A tryptophan on a short helical stretch marked the site studied here, lying between a longer helix, which carried a tryptophan of its own, and the strands of a sheet. The target was the putative ribosomal N-acetyltransferase YdaF from Clostridia, and the binder was a helical miniprotein of 77 residues.

Target sequence: MNICIETERLILRKFNIDDAVKLQEICSEQYILKWMPDWGVSMEVRKEWLKALIDQYKSIDKENIRVCLAVTLKDNGRLIGMIAIQNKEEVNNEIELAYFITENLSNKGYITEASKAITIWALNNFQLDYIMAIIEPDNFQSQRVIEKCGFIKQGTKYVVNTGEEYEKSYYYYRLYNKC

Starting binder: MFFSKYRGLFFFFAAAELIEKRSSGNRRVRRERERFRELIREAIRTGNYTESHRELRRLLDELLEAAGLEDLYEEFR

In silico complex, binder last:
């Protein structure tokens, strides 16, 4: 599957191995590590993970939805973040939207713009009834982003993430397909 | 937001890296570590994260024991 999603200011594209350096810089930010502390890994681990991610693109279909894309600026090609539509085993294998963006370009509407584009694309491309998101109750910035994308809060879910021992509380959102 | 799906797999990649640093020169351990890393890559490729995580956890414990690195069990919880 060839995946390239263009917006007003962004190109959402497949990762390539040359993205490793810039991705490592973004994933080293305290802004990112506050919510994803396990992403603070060595460059060697980053490259191994990125190679595996790139290899899995050829396996994407309606039964294997794992679309993880680089968020890049259209005008200069700069990698600024990551966005995904993917199955979430820990939440009844529902299809989730997940993202992050570099701190100095947050609050400029980029991740909202990317999220709107990828969700529309995914709902249609995979004929989904809805896409969900789970967000920490104290992650107000991410909540604002998802709400601007039209997601509606459904309640709270308690989730045991793979590799963790105890439940964590998340706000649970859905965006339904209108078609 | 969050790529918590990959959170558990980053753990295993980091564990493999640490074992490599601590166990250099042991051919058997190097071979088993590469098998371990390939299982991680396959988990990403197939999306069978929950079942793969269980198998990877078991293999990690066995690998740490074989490499004489039992002092790291708590580091990898």
């Amino acid at each position: 599957m060839n995946i390239c999603i263009e917006t007003e200011r962004l190109i959402l594209r497949k990762f390539n191995i040359d993205d490793a350096v810039k991705l490592q810089e973004i994933c080293s930010e305290q802004y990112i590590l506050k919510w994803m502390p396990d992403w603070g890994v060595s460059m060697e681990v980053r490259k191994e993970w990125l190679k595996a991610l790139i290899d899995q693109y050829k396996s994407i279909d309606k039964e294997n939805i794992r679309v993880c894309l680089a968020v890049t600026l259209k005008d200069n090609g700069r990698l600024i973040g990551m966005i995904a539509i993917q199955n979430k085993e820990e939440v009844n294998n529902e299809i989730e939207l997940a993202y992050f963006i570099t701190e100095n370009l947050s609050n400029k509407g980029y991740i909202t713009e990317a999220s709107k584009a990828i969700t529309i694309w995914a709902l249609n491309n995979f004929q989904l009834d809805y896409i969900m998101a789970i967000i920490e109750p104290d992650n107000f910035q991410s909540q604002r982003v998802i709400e601007k994308c039209g997601f509606i809060k459904q309640g709270t879910k308690y989730v045991v993430n793979t590799g963790e021992e105890y439940e964590k509380s998340y706000y649970y959102y859905r965006l339904y397909n209108k078609c | 937001m969050f790529f918590s799906k990959y959170r558990g797999l980053f753990f295993f990649f980091a564990a493999a890296e640490l074992i490599e640093k601590r166990s250099s020169g042991n051919r058997r351990v190097r071979r088993e570590r590469e098998r371990f890393r390939e299982l991680i890559r396959e988990a990403i490729r197939t999306g069978n994260y929950t079942e793969s995580h269980r198998e990877l956890r078991r293999l990690l414990d066995e690998l740490l024991e074989a490499a004489g690195l039992e002092d790291l069990y708590e580091e990898f919880r």

That tryptophan was the target's W39, and its counterpart was W49. The binder laid its N-terminus and first helix against them, while its other helices reached toward the target's A52 and E89. All structures and outcomes were computed, with each change judged from a model of the interface rather than by experiment. Below, changed residues always belong to the binder, and the partners they touch belong to the target.

The first mutant combined M1G, F2S, S4T and F11I. M1 had only grazed the region around Y99 and I134, F2 had rested on W35 and M36, S4 had brushed K88, and F11 had no steady partner. Together the changes were predicted to stabilize the complex, and the mutant became the working design. G1 formed backbone hydrogen bonds with Y99, while S2 hydrogen-bonded to E136 and T4 to K88. A less bulky terminus may have approached the sheet more closely, although no single change could be credited.

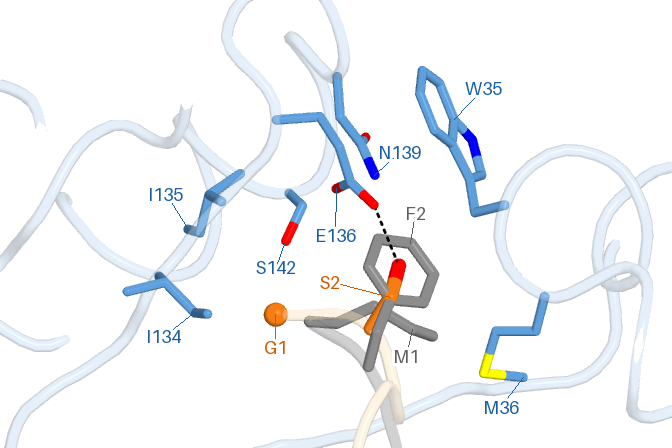
M1G and F2S near the target's W35, M36, I134 and E136, with old side chains in gray, new ones in orange and target residues in blue. Dashes in these pictures mark polar contacts in a single prediction; some don't hold up in repeat predictions, and the text doesn't count them.

G1S, F3I and R7H came next. G1 had bonded to Y99, F3 had occupied a hydrophobic pocket that included M36, W39, M82, A98, Y99 and F100, and R7 had lain against D38 while forming a salt bridge with E164. Predicted binding was weaker. S1 lost the bonds to Y99, I3 reached only M82, A98 and F100, and H7 made just a hydrogen bond to E164. Poorer filling of the pocket and the loss of a reliable positive charge were both plausible causes.

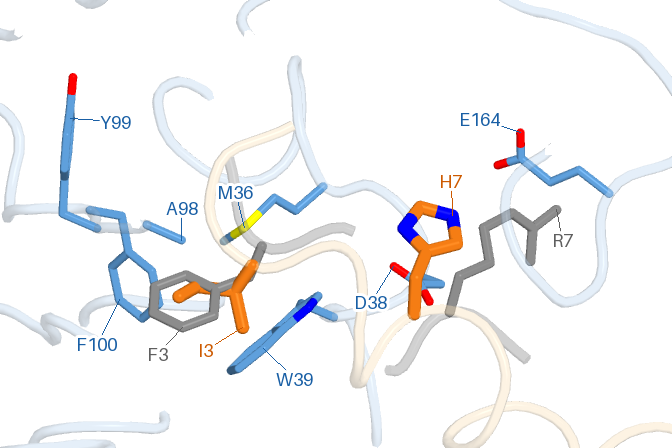
F3I and R7H with the target's M36, D38, W39, F100 and E164.

Another mutant carried S2T, F13Y, I44F and T50S. S2 had touched M36 and E136, F13 had covered V45, E48 and W49, I44 had leaned on A52, and T50 had hydrogen-bonded to E89 and T162. The combination was expected to hurt. Y13 lost contact with W49 and S50 with T162, whereas F44 gained W49 and T2 gained W35. The losses may have outweighed the gains, but the contacts singled out no cause.

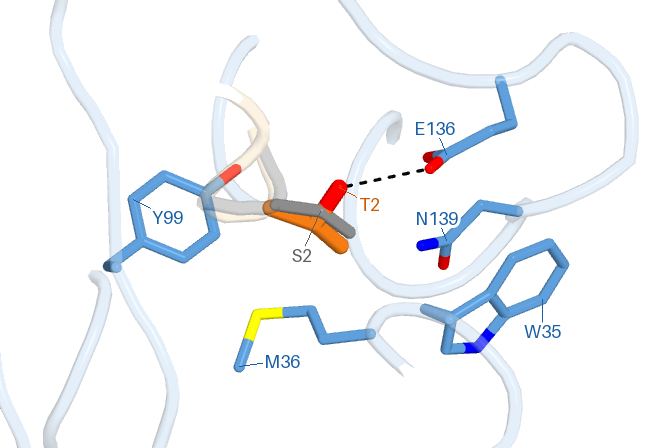
S2T beside the target's W35, M36 and E136.

S2K alone replaced the serine that lay on M36 and hydrogen-bonded to E136. Predicted binding stayed about the same, and serine was retained. The lysine formed a salt bridge with E136 and reached W35, but also came near the target's K168, whose like charge may have offset the benefit.

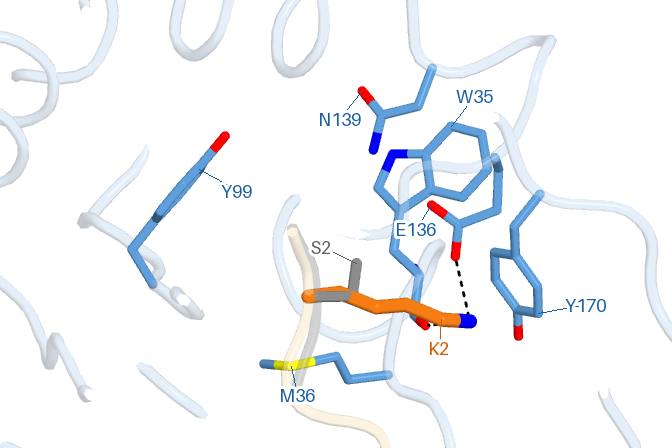
S2K with the target's W35, M36 and E136.

Y6F, R7T, F10W and E17K all fell in the first helix. Y6 had contacted both tryptophans, R7 had met D38 and E164, F10 had sat among D38, W39, V41 and W49, and E17 had touched S42 and V45. This set was predicted to destabilize the complex severely. The model could not place the binder reliably, so new contacts could not be assessed. Removing the arginine's charge or crowding position 10 might each have contributed.

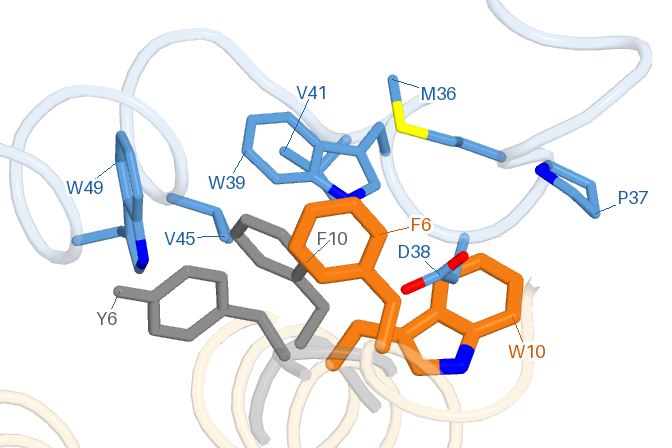
F10W and Y6F, laid onto the earlier design's pose, near the target's D38, W39, V41 and W49.

Y6L, E17F and I44D altered the tyrosine against W39 and W49, the glutamate bonded to S42, and the isoleucine on A52. Predicted binding was far weaker, and no trustworthy arrangement emerged. An aspartate would be a poor partner for the methyl group of A52, but the other changes could equally have been responsible.

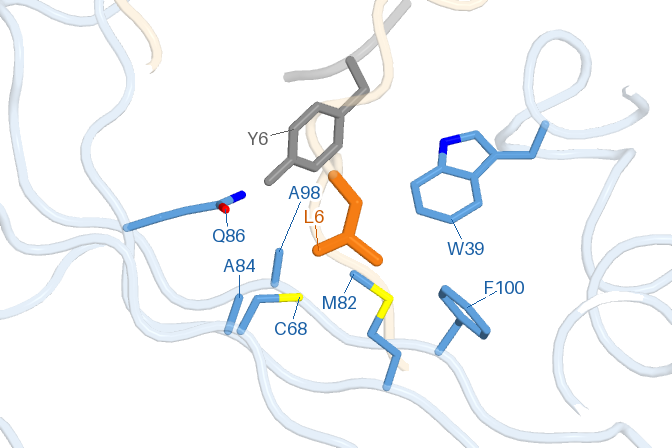
Y6L, laid onto the earlier design's pose, with the target's W39, M82, Q86 and F100.

F10T by itself exchanged the ring that lay among D38, W39, V41 and W49 for a threonine. It was predicted to impair binding sharply, and the binder's position became uncertain. A short, partly polar side chain probably could not cover the hydrophobic surface between the tryptophans.

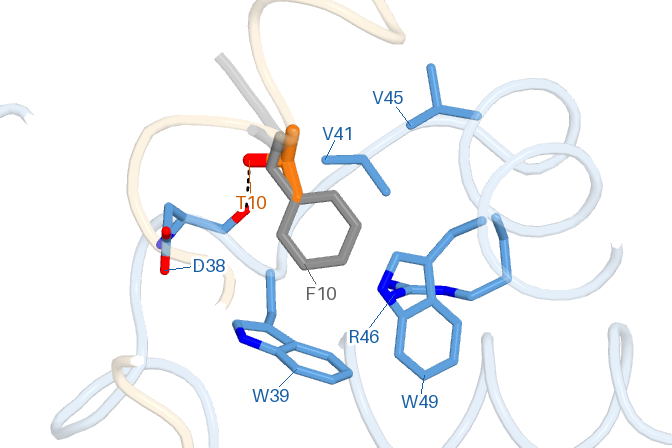
F10T among the target's D38, W39, V41 and W49.

The following mutant comprised E17D, R37Y, I44M and N48Y. E17 had touched S42 and V45, R37 had formed salt bridges with E44 and E48, I44 had met A52, and N48 had skimmed E89. These changes were expected neither to help nor to hurt, and were not kept. D17 and Y37 gave up those interactions, while M44 spread over W49, A52 and L53, and Y48 engaged E89 and N93. Added packing may have compensated for the lost polar contacts.

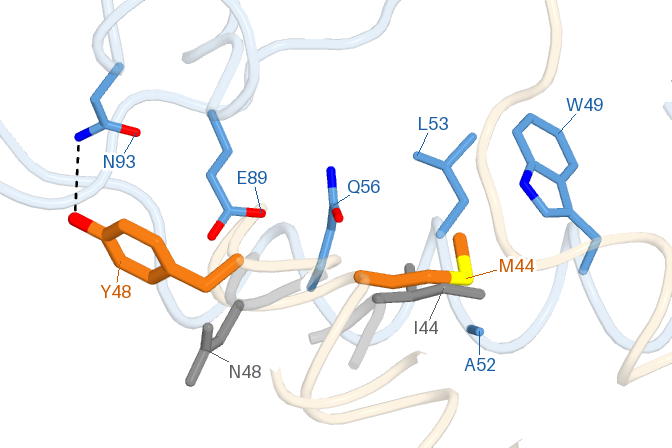
I44M and N48Y with the target's W49, A52, L53, E89 and N93.

T50K replaced a threonine that had bonded to E89 through its backbone and to T162 through its hydroxyl. The predicted stability of the complex was essentially unchanged, so threonine stayed. K50 preserved the backbone bond and lay along E89 without forming a salt bridge, apparently trading one modest contact for another.

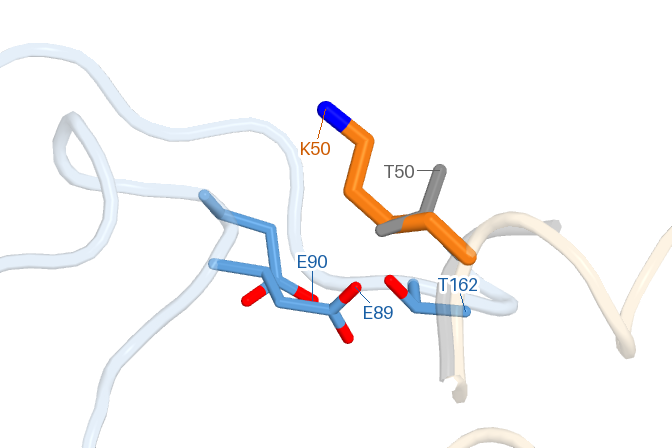
T50K near the target's E89, E90 and T162.

F13S, E20S, G47R and Y49F were made together. F13 had covered V45, E48 and W49, E20 had been near the like-charged E44, G47 had grazed R66, N87 and E89, and the backbone of Y49 had bonded to E89. The mutant was predicted to diminish binding greatly, and its placement was unreliable. Stripping the ring from position 13 or introducing an arginine near the target's R66 could have been costly, though neither was tested alone.

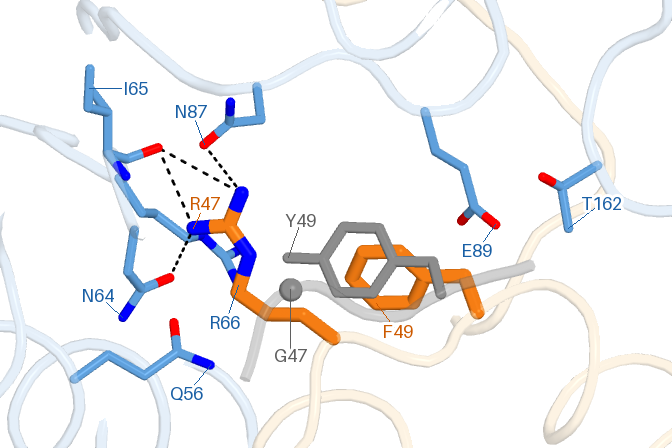
G47R and Y49F near the target's R66, N87, E89 and T162.

In the mutant bearing S2T, F3H and R41F, the outgoing serine had touched M36 and E136, the phenylalanine had filled the pocket by F100, and the arginine had paired with E48. Weaker binding was predicted. H3 remained in the pocket and hydrogen-bonded to Q86, but no longer reached A84 or Y99. T2 took over the bonding to Y99 from G1, and F41 exchanged the salt bridge for packing on K51 and A52. A polar ring may have suited this largely nonpolar pocket less well.

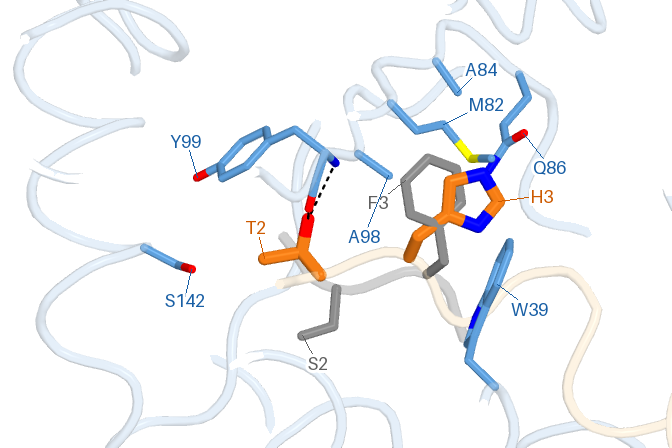
F3H and S2T with the target's W39, M82, A84, Q86 and Y99.

F10L again changed only the phenylalanine that touched D38, W39, V41 and W49. It was predicted to boost binding and entered the working design. Leucine kept the hydrophobic partners and dropped D38. Since a few hydrogen bonds elsewhere also disappeared, the contacts did not readily explain the gain. Taken with F10T, the result suggested a need for a sizeable hydrophobic side chain, with leucine perhaps fitting more easily than a rigid ring.

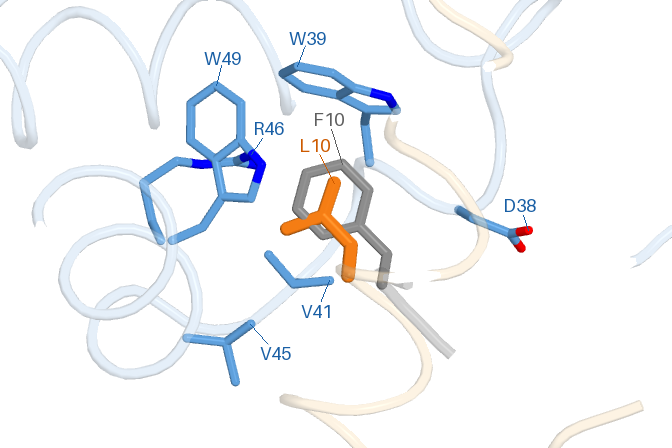
F10L among the target's D38, W39, V41 and W49.

Y6E, R45L and T50R were then introduced. Y6 had packed against W39 and W49, R45 had by now only loose contact around D55 and Q56, and T50 had hydrogen-bonded to E89 and T162. Predicted binding was stronger, and all three were carried forward. E6 still touched both tryptophans and added hydrogen bonds to W49 and Q86, L45 settled on Q56, and R50 lay along E89 and bonded to its backbone. The binder's S2 also found K88 and E96. This broader polar network may have helped, but the individual contributions remained unresolved.

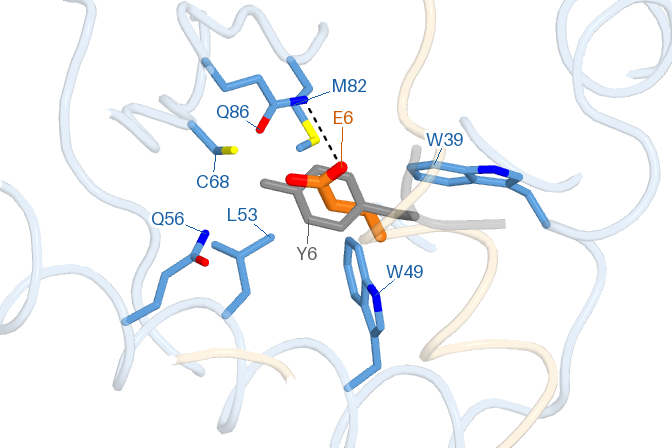
Y6E with the target's W39, W49 and Q86.

A further mutant contained S2E, K5D, L9A and I44V. S2 had been bonded to K88 and E96, K5 had rested on R66 despite their like charges, L9 had brushed W49, and I44 had come to cover A52, L53 and Q56. The changes were predicted to destabilize the complex. E2 lost the serine's bonds and sat near the acidic E136, D5 found no steady partner, and V44 reached only A52. Charge repulsion and reduced packing were likely contributors.

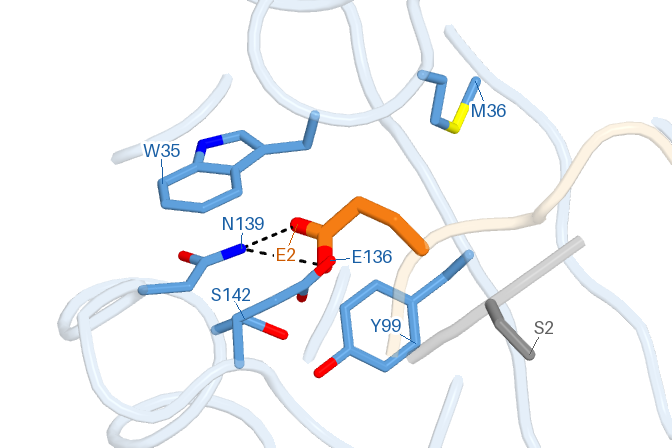
S2E, with the old binder laid onto the new pose, beside the target's W35, M36 and E136.

R7Q changed only the arginine that formed salt bridges with D38 and E164. The substitution was expected to hurt badly. Glutamine still touched D38 and reached W39, but the salt bridges vanished, as did the bonds from the binder's S2 to K88 and E96. A positive charge between the acidic residues therefore seemed important, consistent with the earlier mutants containing R7H and R7T.

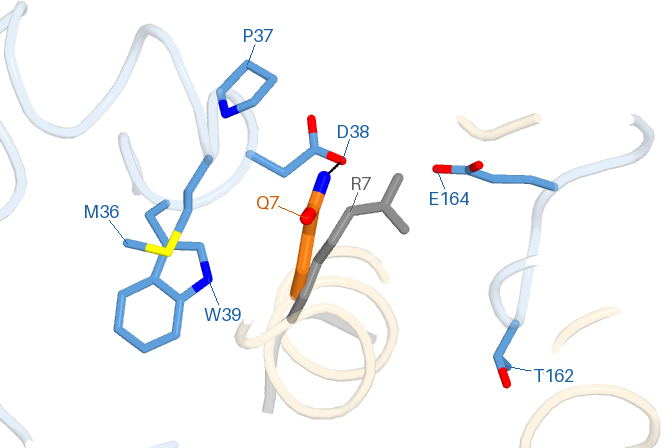
R7Q with the target's D38, W39 and E164.

T46W replaced a loop threonine that had only slight contact with N64 and R66. There was no appreciable shift in predicted binding, and the change was set aside. W46 bonded to R66 through its backbone, but the indole gained no packing partner, which probably explained why its bulk mattered so little.

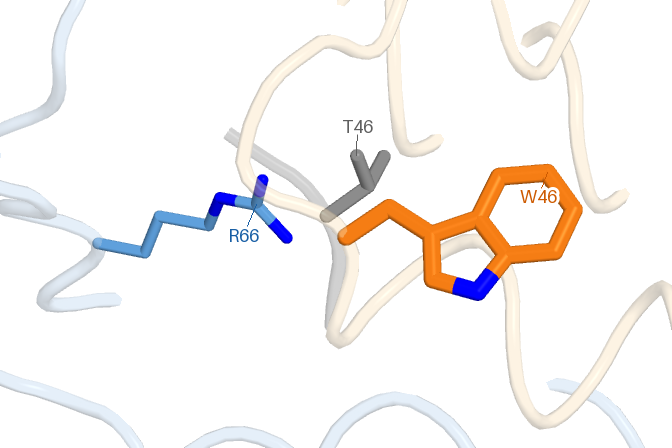
T46W beside the target's R66.

R35E, I44V and N48I changed an arginine with no steady partner, the isoleucine covering A52, L53 and Q56, and an asparagine at the edge of E89. They were predicted to impair binding. E35 and I48 remained largely unengaged, while V44 gained a backbone bond to R66 but lost A52 and L53. The shorter side chain was a reasonable suspect, though it was never tested in isolation.

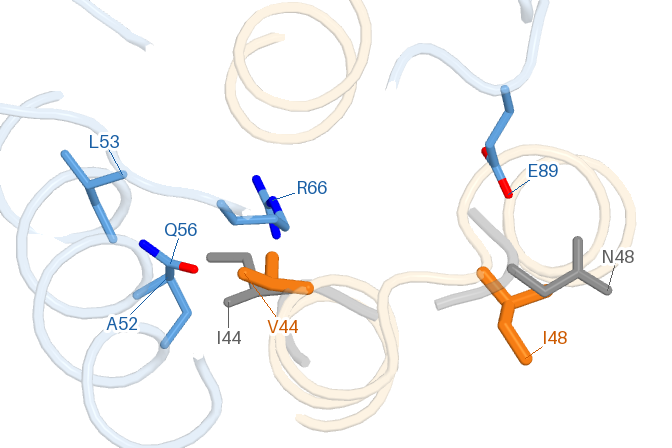
I44V and N48I with the target's A52, L53, Q56, R66 and E89.

The best design overall thus carried M1G, F2S, S4T, Y6E, F10L, F11I, R45L and T50R. Its interface was modelled with confidence, and its predicted binding was far stronger than that of the starting binder.

Final binder: GSFTKERGLLIFFAAAELIEKRSSGNRRVRRERERFRELIREAILTGNYRESHRELRRLLDELLEAAGLEDLYEEFR

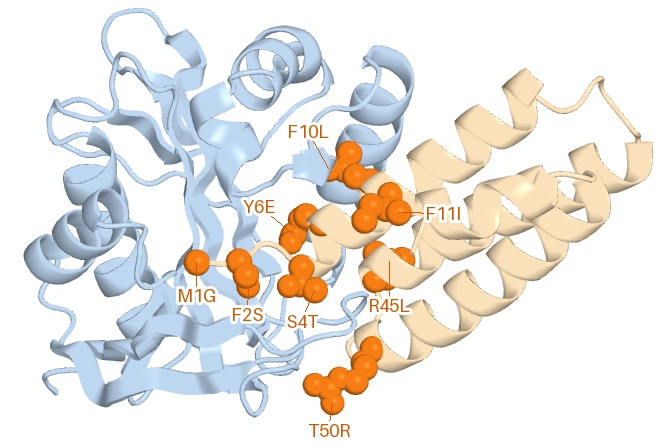
The final complex, with the target in pale blue, the binder in pale orange and side chains that differ from the start as orange spheres.

The predictions most clearly favored an arginine at binder position 7, between the target's D38 and E164, and a leucine at position 10, against W39, V41 and W49. Evidence from combined changes also supported phenylalanine at position 3 in the pocket by M82 and F100, phenylalanine at 13 on W49, and a hydrophobic side chain larger than valine at 44, on A52 and L53. The favored terminus was compact and able to hydrogen-bond, with G1, S2 and T4 engaging the target's I134, E96 and K88. E6, L45 and R50 were favored as a group, whereas positions 46 and 50 each tolerated a quite different side chain. The clearest things to avoid were a neutral residue at 7 and a small polar one at 10, followed, less certainly, by a smaller or more polar residue at 3 and an acidic one at 2 or 44.